# Mutating a minibinder against dihydroneopterin triphosphate pyrophosphatase

Target, the Chitinibacteraceae enzyme or a domain of it: MRRPLSVHVFLVCQHEQQLQYLILHRKPRPELDLPAFHQGVSGALEHGEQFADAALREVREETGYALDEVWPTGYAHAFAIKPQWRAHYGPGPQQVEEHVFVGDVTGRGNPVLSEEHGAWQWLTLQQALSLLDYGHVRECLLQADQFLSTQRVPTA

Starting minibinder, 90 residues: MKIKALFYDRGLDIPELKEAKRKGEEAYREKGLSFEELRDFTNEEFSKVAEKLGLDVTTPWNPDRGELFFFIRNENDELIYLLYVKFVVV

Predicted complex (target, then binder):
């Protein structure tokens, strides 16, 4: 059973004094009624994982980056489990709780994608906001950007 | 020091959504709900209304900032109503 707990990680790279975000193009999943769409790194917690552990694992699995840490933004959200997802979550949970993280990949080169994604782009905040398909994902990115502007993630 | 929750809303004046907000305010005032208790109670109220009206609810929070959000969207992913709750020291 898929756990009703997930992470969304926005990876950033400092390039010429401007932050760029890694945006992935997720291949469609017709069996779940999911079209192709854009997002950061996202995935459910495995059994026994804490949120930060899941964030590091998902980053490694989806992009090949082996980071020592990711930073929680403090921002989380809950959204309803759609009927077509029910078989994956079972009958109990009604919502997914997703926590937003940031990871810094400055100086680590480009990602090596897993098979679930067809493409990647390094984009400024405004470019990423234009590309993201869903309002709730755009809100997650805005909160990640606000975190960076107020908490300052150290760069190498 | 005393902690107080302040409620701010905007968007379409839909009676059922206003009632969900009012129930959250009343529960907070009468029961002294914590941050998580208020989040869960009010999320349930908006979720019931959203299911009835065919709307989508997303409930963000950031406890470090004392912030709760209830975003209500229609079938076209348009934000039609927002409740923002801020916990402050008074």
């Amino acid at each position: 059973m898929r756990r009703p707990l997930s992470v969304h990680v926005f990876l950033v790279c400092q390039h010429e004094q401007q932050l760029q975000y890694l945006i992935l193009h997720r291949k469609p999943r017709p069996e779940l009624d999911l079209p192709a769409f854009h997002q950061g790194v996202s995935g459910a917690l495995e059994h026994g994982e804490q949120f930060a552990d899941a964030a590091l694992r998902e980053v490694r699995e989806e992009t090949g980056y082996a980071l020592d840490e990711v930073w929680p933004t403090g921002y989380a959200h809950a959204f309803a489990i759609k009927p077509q997802w029910r078989a994956h979550y079972g009958p109990g949970p009604q919502q997914v709780e997703e926590h937003v993280f940031v990871g810094d990949v400055t100086g680590r080169g480009n990602p090596v994608l897993s098979e679930e994604h067809g493409a990647w782009q390094w984009l400024t905040l405004q470019q990423a906001l234009s590309l993201l398909d869903y309002g709730h994902v755009r809100e997650c990115l805005l909160q990640a950007d606000q975190f960076l502007s107020t908490q300052r993630v150290p760069t190498a | 020091m005393k902690i107080k929750a302040l409620f701010y809303d905007r968007g379409l004046d839909i009676p059922e959504l206003k009632e969900a907000k009012r129930k959250g305010e009343e529960a907070y005032r009468e029961k002294g709900l914590s941050f998580e208790e208020l989040r869960d109670f009010t999320n349930e109220e908006f979720s019931k209304v959203a299911e009835k009206l065919g709307l989508d609810v997303t409930t963000p929070w950031n406890p470090d900032r004392g912030e709760l959000f209830f975003f209500i969207r229609n079938e076209n992913d348009e934000l039609i109503y927002l409740l923002y709750v801020k916990f402050v020291v008074v």

The site spans a target strand carrying Ala76, His77 and Ala78, the nearby Gln95 and Glu97, a helix running from Gly135, and adjoining loops. The binder's second strand pairs with the target strand through backbone hydrogen bonds.

All structures and outcomes here are computed predictions, and binding has not been measured. Each candidate mutates the best binder so far, called the parent, and is compared with it.

## Asp77→Ala

Problem: What does Asp77→Ala do in a binder loop?

Solution: It is predicted to weaken binding. Asp77 hydrogen-bonds to the backbone of target Gly135, and the candidate cannot be placed reliably. Alanine's side chain accepts no hydrogen bonds, which may explain the loss.

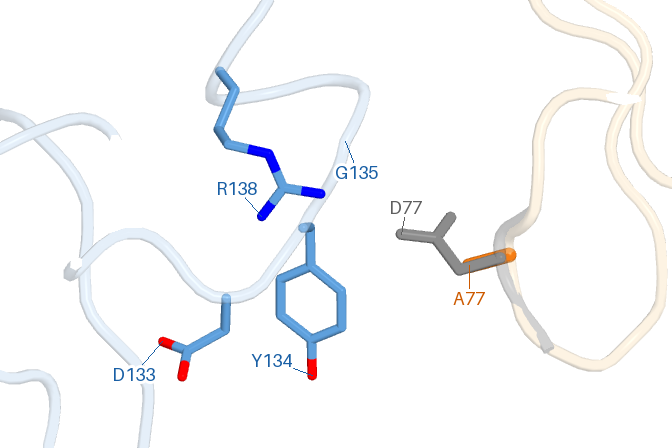
Asp77→Ala overlaid on the parent's pose, with the old side chain gray, the new one orange, and target Asp133, Tyr134, Gly135 and Arg138 blue. In every panel, a dashed line is a polar contact in that particular model; some don't hold up in repeat predictions, and the text doesn't count them.

## Ser47→Gly

Problem: How does Ser47→Gly, in the binder's second helix, fare?

Solution: The modelled interaction gets weaker. Ser47 only grazes target Gln95, yet with glycine the binding position becomes uncertain. The hydroxyl may matter more than this contact suggests.

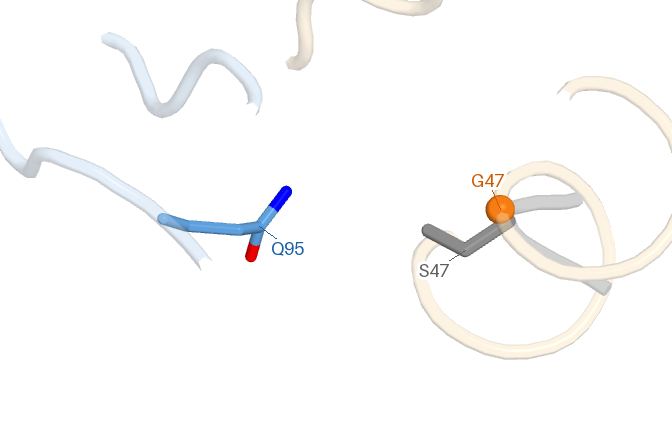
Ser47→Gly beside target Gln95.

## Pro60→Lys

Problem: What follows from Pro60→Lys in the pairing strand?

Solution: The mutation is predicted to be damaging. Pro60 rests against target Tyr75 and His77, and no dependable complex emerges with lysine. A long, charged side chain probably fits poorly between these rings.

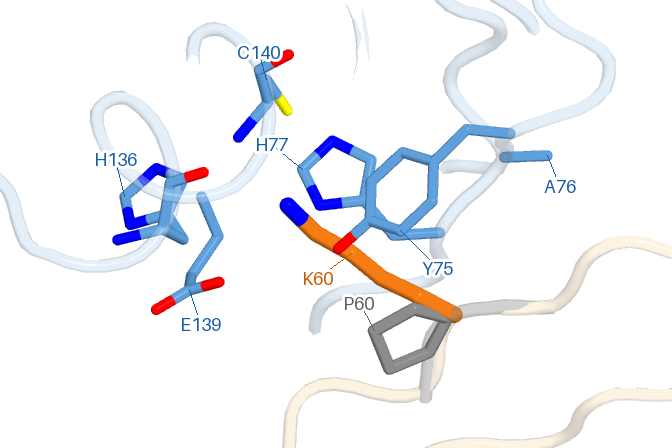
Pro60→Lys overlaid on the parent's pose, near target Tyr75, His77, His136 and Glu139.

## Asn43→Leu + Arg73→Leu

Problem: Asn43→Leu + Arg73→Leu alters the second helix and third strand. What happens?

Solution: The pair is predicted to weaken binding. In the parent, Asn43 hydrogen-bonds to target Gln95 and Arg73 lies against target Gly135. Leucine cannot supply that bond, but the candidate's placement is uncertain and neither mutation can be blamed alone.

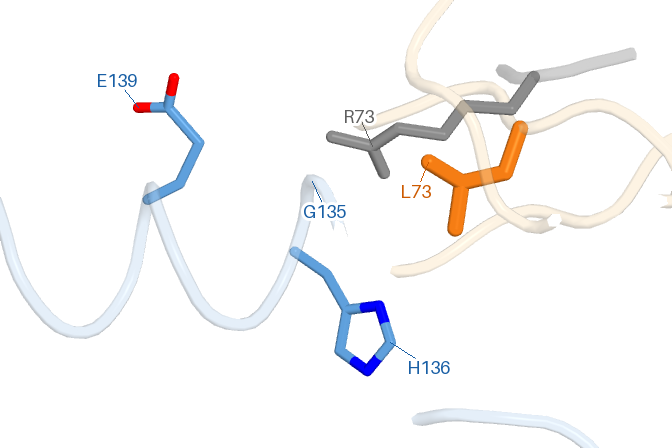
Arg73→Leu with target Gly135, His136 and Glu139.

## Asn43→Leu + Phe71→Tyr

Problem: What if Asn43→Leu comes with Phe71→Tyr in the third strand?

Solution: The modelled interaction weakens, leaving no trustworthy arrangement. The amide that bonds to target Gln95 is removed, and the ring that meets target Glu139 gains a hydroxyl. Asn43→Leu is suspect after two losses, though neither isolates it.

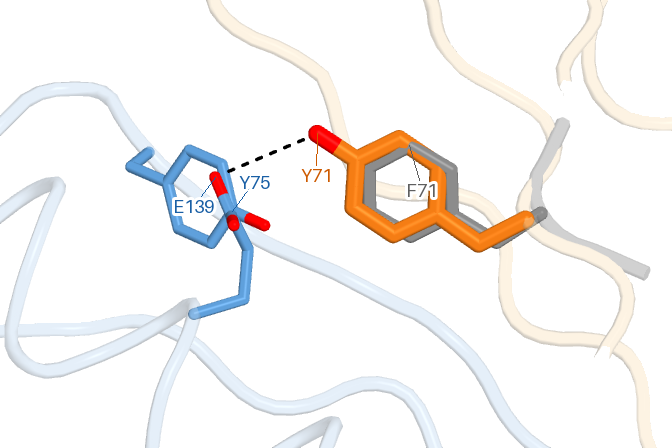
Phe71→Tyr with target Tyr75 and Glu139.

## Asn43→Gln + Trp61→Met

Problem: How does Asn43→Gln + Trp61→Met, in the second helix and pairing strand, compare?

Solution: It is predicted to be damaging, and its docking is unclear. Trp61 covers target Ala76, His77, Ala78 and Glu97, a surface methionine probably cannot span. Glutamine's extra length could also disturb the bond to target Gln95.

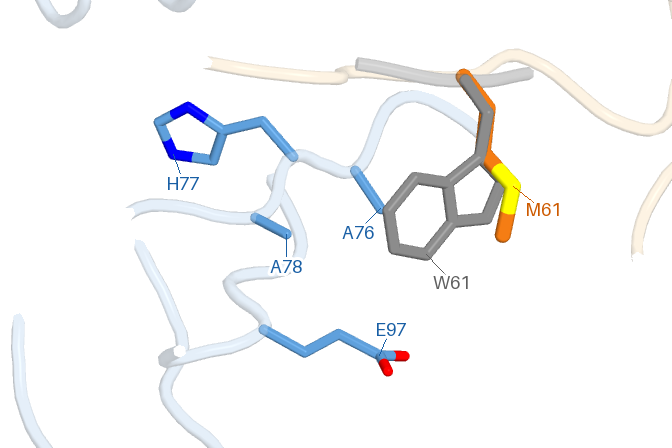
Trp61→Met overlaid on the parent's pose, with target Ala76, His77, Ala78 and Glu97.

## Arg65→Thr

Problem: What is the effect of Arg65→Thr, in the loop after the pairing strand?

Solution: Predicted binding weakens. Arg65 leans on target Gln146, whereas the candidate finds no convincing position. The contacts do not settle why. The starting design remains the parent.

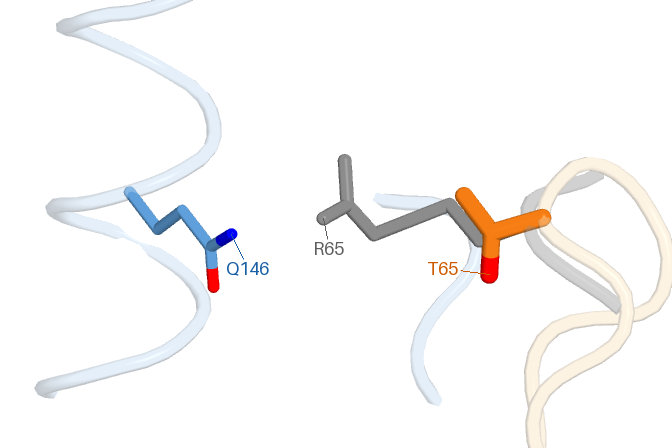
Arg65→Thr overlaid on the parent's pose, beside target Gln146.

## Asp9→Glu

Problem: Asp9→Glu lengthens an acidic side chain in the first strand. What results?

Solution: The modelled interaction gets stronger, and this candidate becomes the parent. Neither residue touches the target consistently, so contacts do not explain the gain.

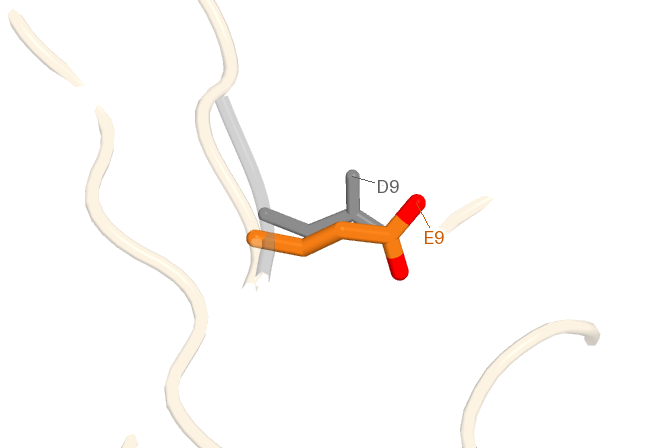
Asp9→Glu, with no target residue near enough to draw.

## Thr58→Val

Problem: How does Thr58→Val fare in the pairing strand?

Solution: It is predicted to be advantageous and is carried forward. Valine keeps threonine's contact with target His77 and adds His136, although binder Arg65 loses a hydrogen bond to target Gln146. A methyl in place of the hydroxyl likely packs better against the histidine rings.

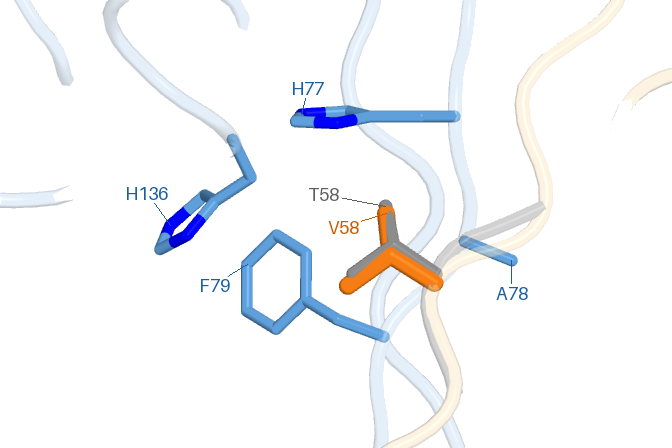
Thr58→Val with target His77, Ala78, Phe79 and His136.

## Ser47→Ala

Problem: What does Ser47→Ala do in the second helix?

Solution: It is predicted to weaken binding greatly. The faint contact with target Gln95 disappears, which hardly accounts for so large a loss. Alanine suits helices, so the hydroxyl that both it and glycine lack is a plausible common cause.

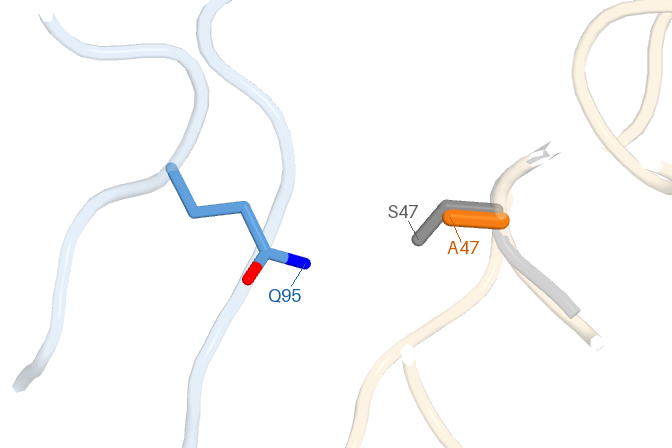
Ser47→Ala beside target Gln95.

## Val57→Leu + Arg73→Tyr

Problem: What comes of Val57→Leu + Arg73→Tyr, in the second and third strands?

Solution: Together they are predicted to strengthen binding, and both enter the parent. Leu57 brushes target Ala78, Phe79 and Ala80, as valine does, and also reaches Gln95. Tyr73 trades arginine's packing against target Gly135 for light contact with Gly135 and His136. Neither mutation can take sole credit.

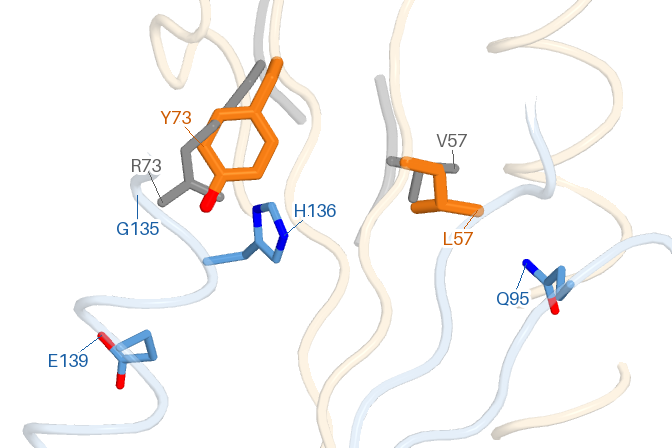
Val57→Leu + Arg73→Tyr with target Gln95, Gly135, His136 and Glu139.

## Asp77→Glu

Problem: Asp77→Glu keeps the loop's charge on a longer side chain. What happens?

Solution: The modelled interaction gets much weaker. Asp77 sits against target Tyr134 and bonds to the Gly135 backbone, while glutamate merely skims Tyr134. Binder Val58 also loses target His136. Taken with the alanine result, this suggests the carboxylate must lie at aspartate's reach.

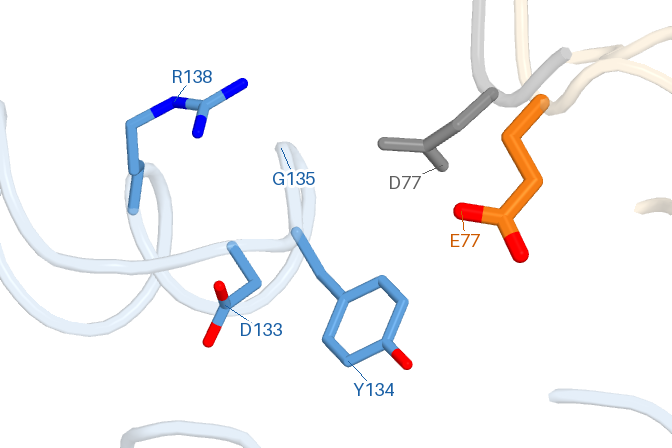
Asp77→Glu with target Asp133, Tyr134, Gly135 and Arg138.

## Tyr73→Thr

Problem: How does Tyr73→Thr fare in the third strand?

Solution: It is predicted to be severely damaging. Tyrosine's light contacts with target Gly135 and His136 vanish, binder Val58 loses target His136, and binder Asp77 loses its bond to target Gly135. The large ring may brace this whole corner of the interface.

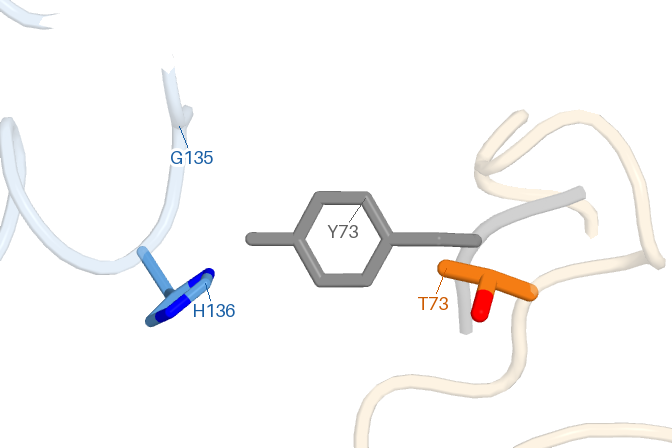
Tyr73→Thr with target Gly135 and His136.

## Pro60→Ala

Problem: What follows from Pro60→Ala in the pairing strand?

Solution: The modelled interaction gets much stronger, giving a new parent. Alanine keeps proline's contacts with target Tyr75 and His77, and binder Phe69 now settles against Tyr75. Alanine may relieve proline's constraint on the strand while staying small enough to fit, unlike lysine.

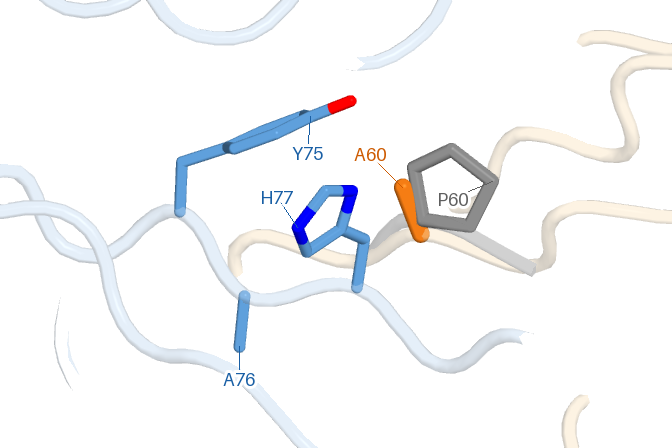
Pro60→Ala with target Tyr75, Ala76 and His77.

## Pro63→Glu + Arg65→Gln

Problem: What does Pro63→Glu + Arg65→Gln do in the loop after the pairing strand?

Solution: The pair is predicted to be tolerated, with little change, and the parent stays. Glu63 grazes target Gly74 as proline does, and Gln65 gives up arginine's marginal contact with target Gln146. That contact seems dispensable in this parent.

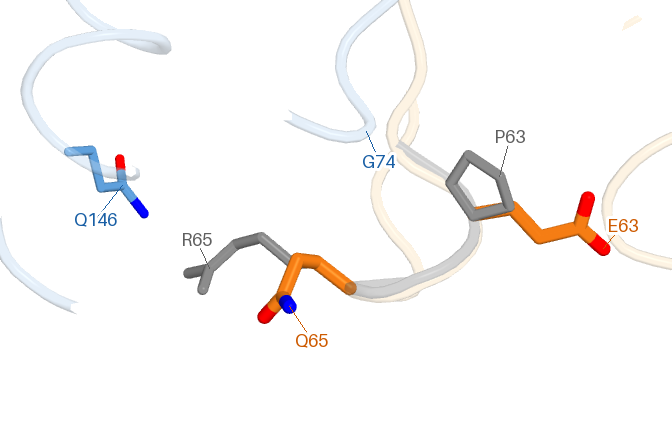
Pro63→Glu + Arg65→Gln with target Gly74 and Gln146.

## What this target wants from a binder

The best design carries Asp9→Glu + Val57→Leu + Thr58→Val + Pro60→Ala + Arg73→Tyr. Its complex is confidently modelled, and its predicted binding is much stronger than at the start.

Final sequence: MKIKALFYERGLDIPELKEAKRKGEEAYREKGLSFEELRDFTNEEFSKVAEKLGLDLVTAWNPDRGELFFFIYNENDELIYLLYVKFVVV

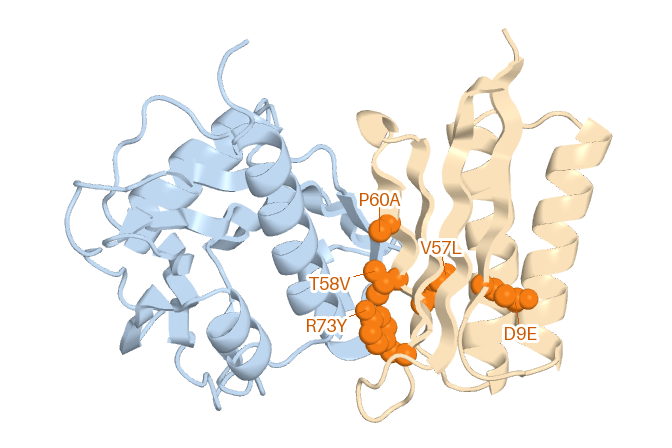
The final complex, with the target pale blue, the binder pale orange and the mutated side chains as orange spheres.

The predictions favor a binder strand whose Thr59 and Trp61 backbones pair with target Ala78 and Ala76. Along it, they favor nonpolar valine at 58 against target His77 and His136, and small alanine at 60 against target Tyr75 and His77. The broad Trp61 ring and the Asn43 amide, which bonds to target Gln95, look worth keeping, though neither is tested alone.

Beside the target helix, the predictions favor tyrosine at 73 and aspartate at 77. In the final model, Tyr73 bonds to the backbone of target His136, while Asp77 bonds to that of Gly135 and forms a salt bridge with target Arg138. Binder Asp56 forms another with target Lys82.

In the binder, the predictions argue against lysine at 60, threonine at 65 or 73, shortening or lengthening Asp77, and removing the Ser47 hydroxyl.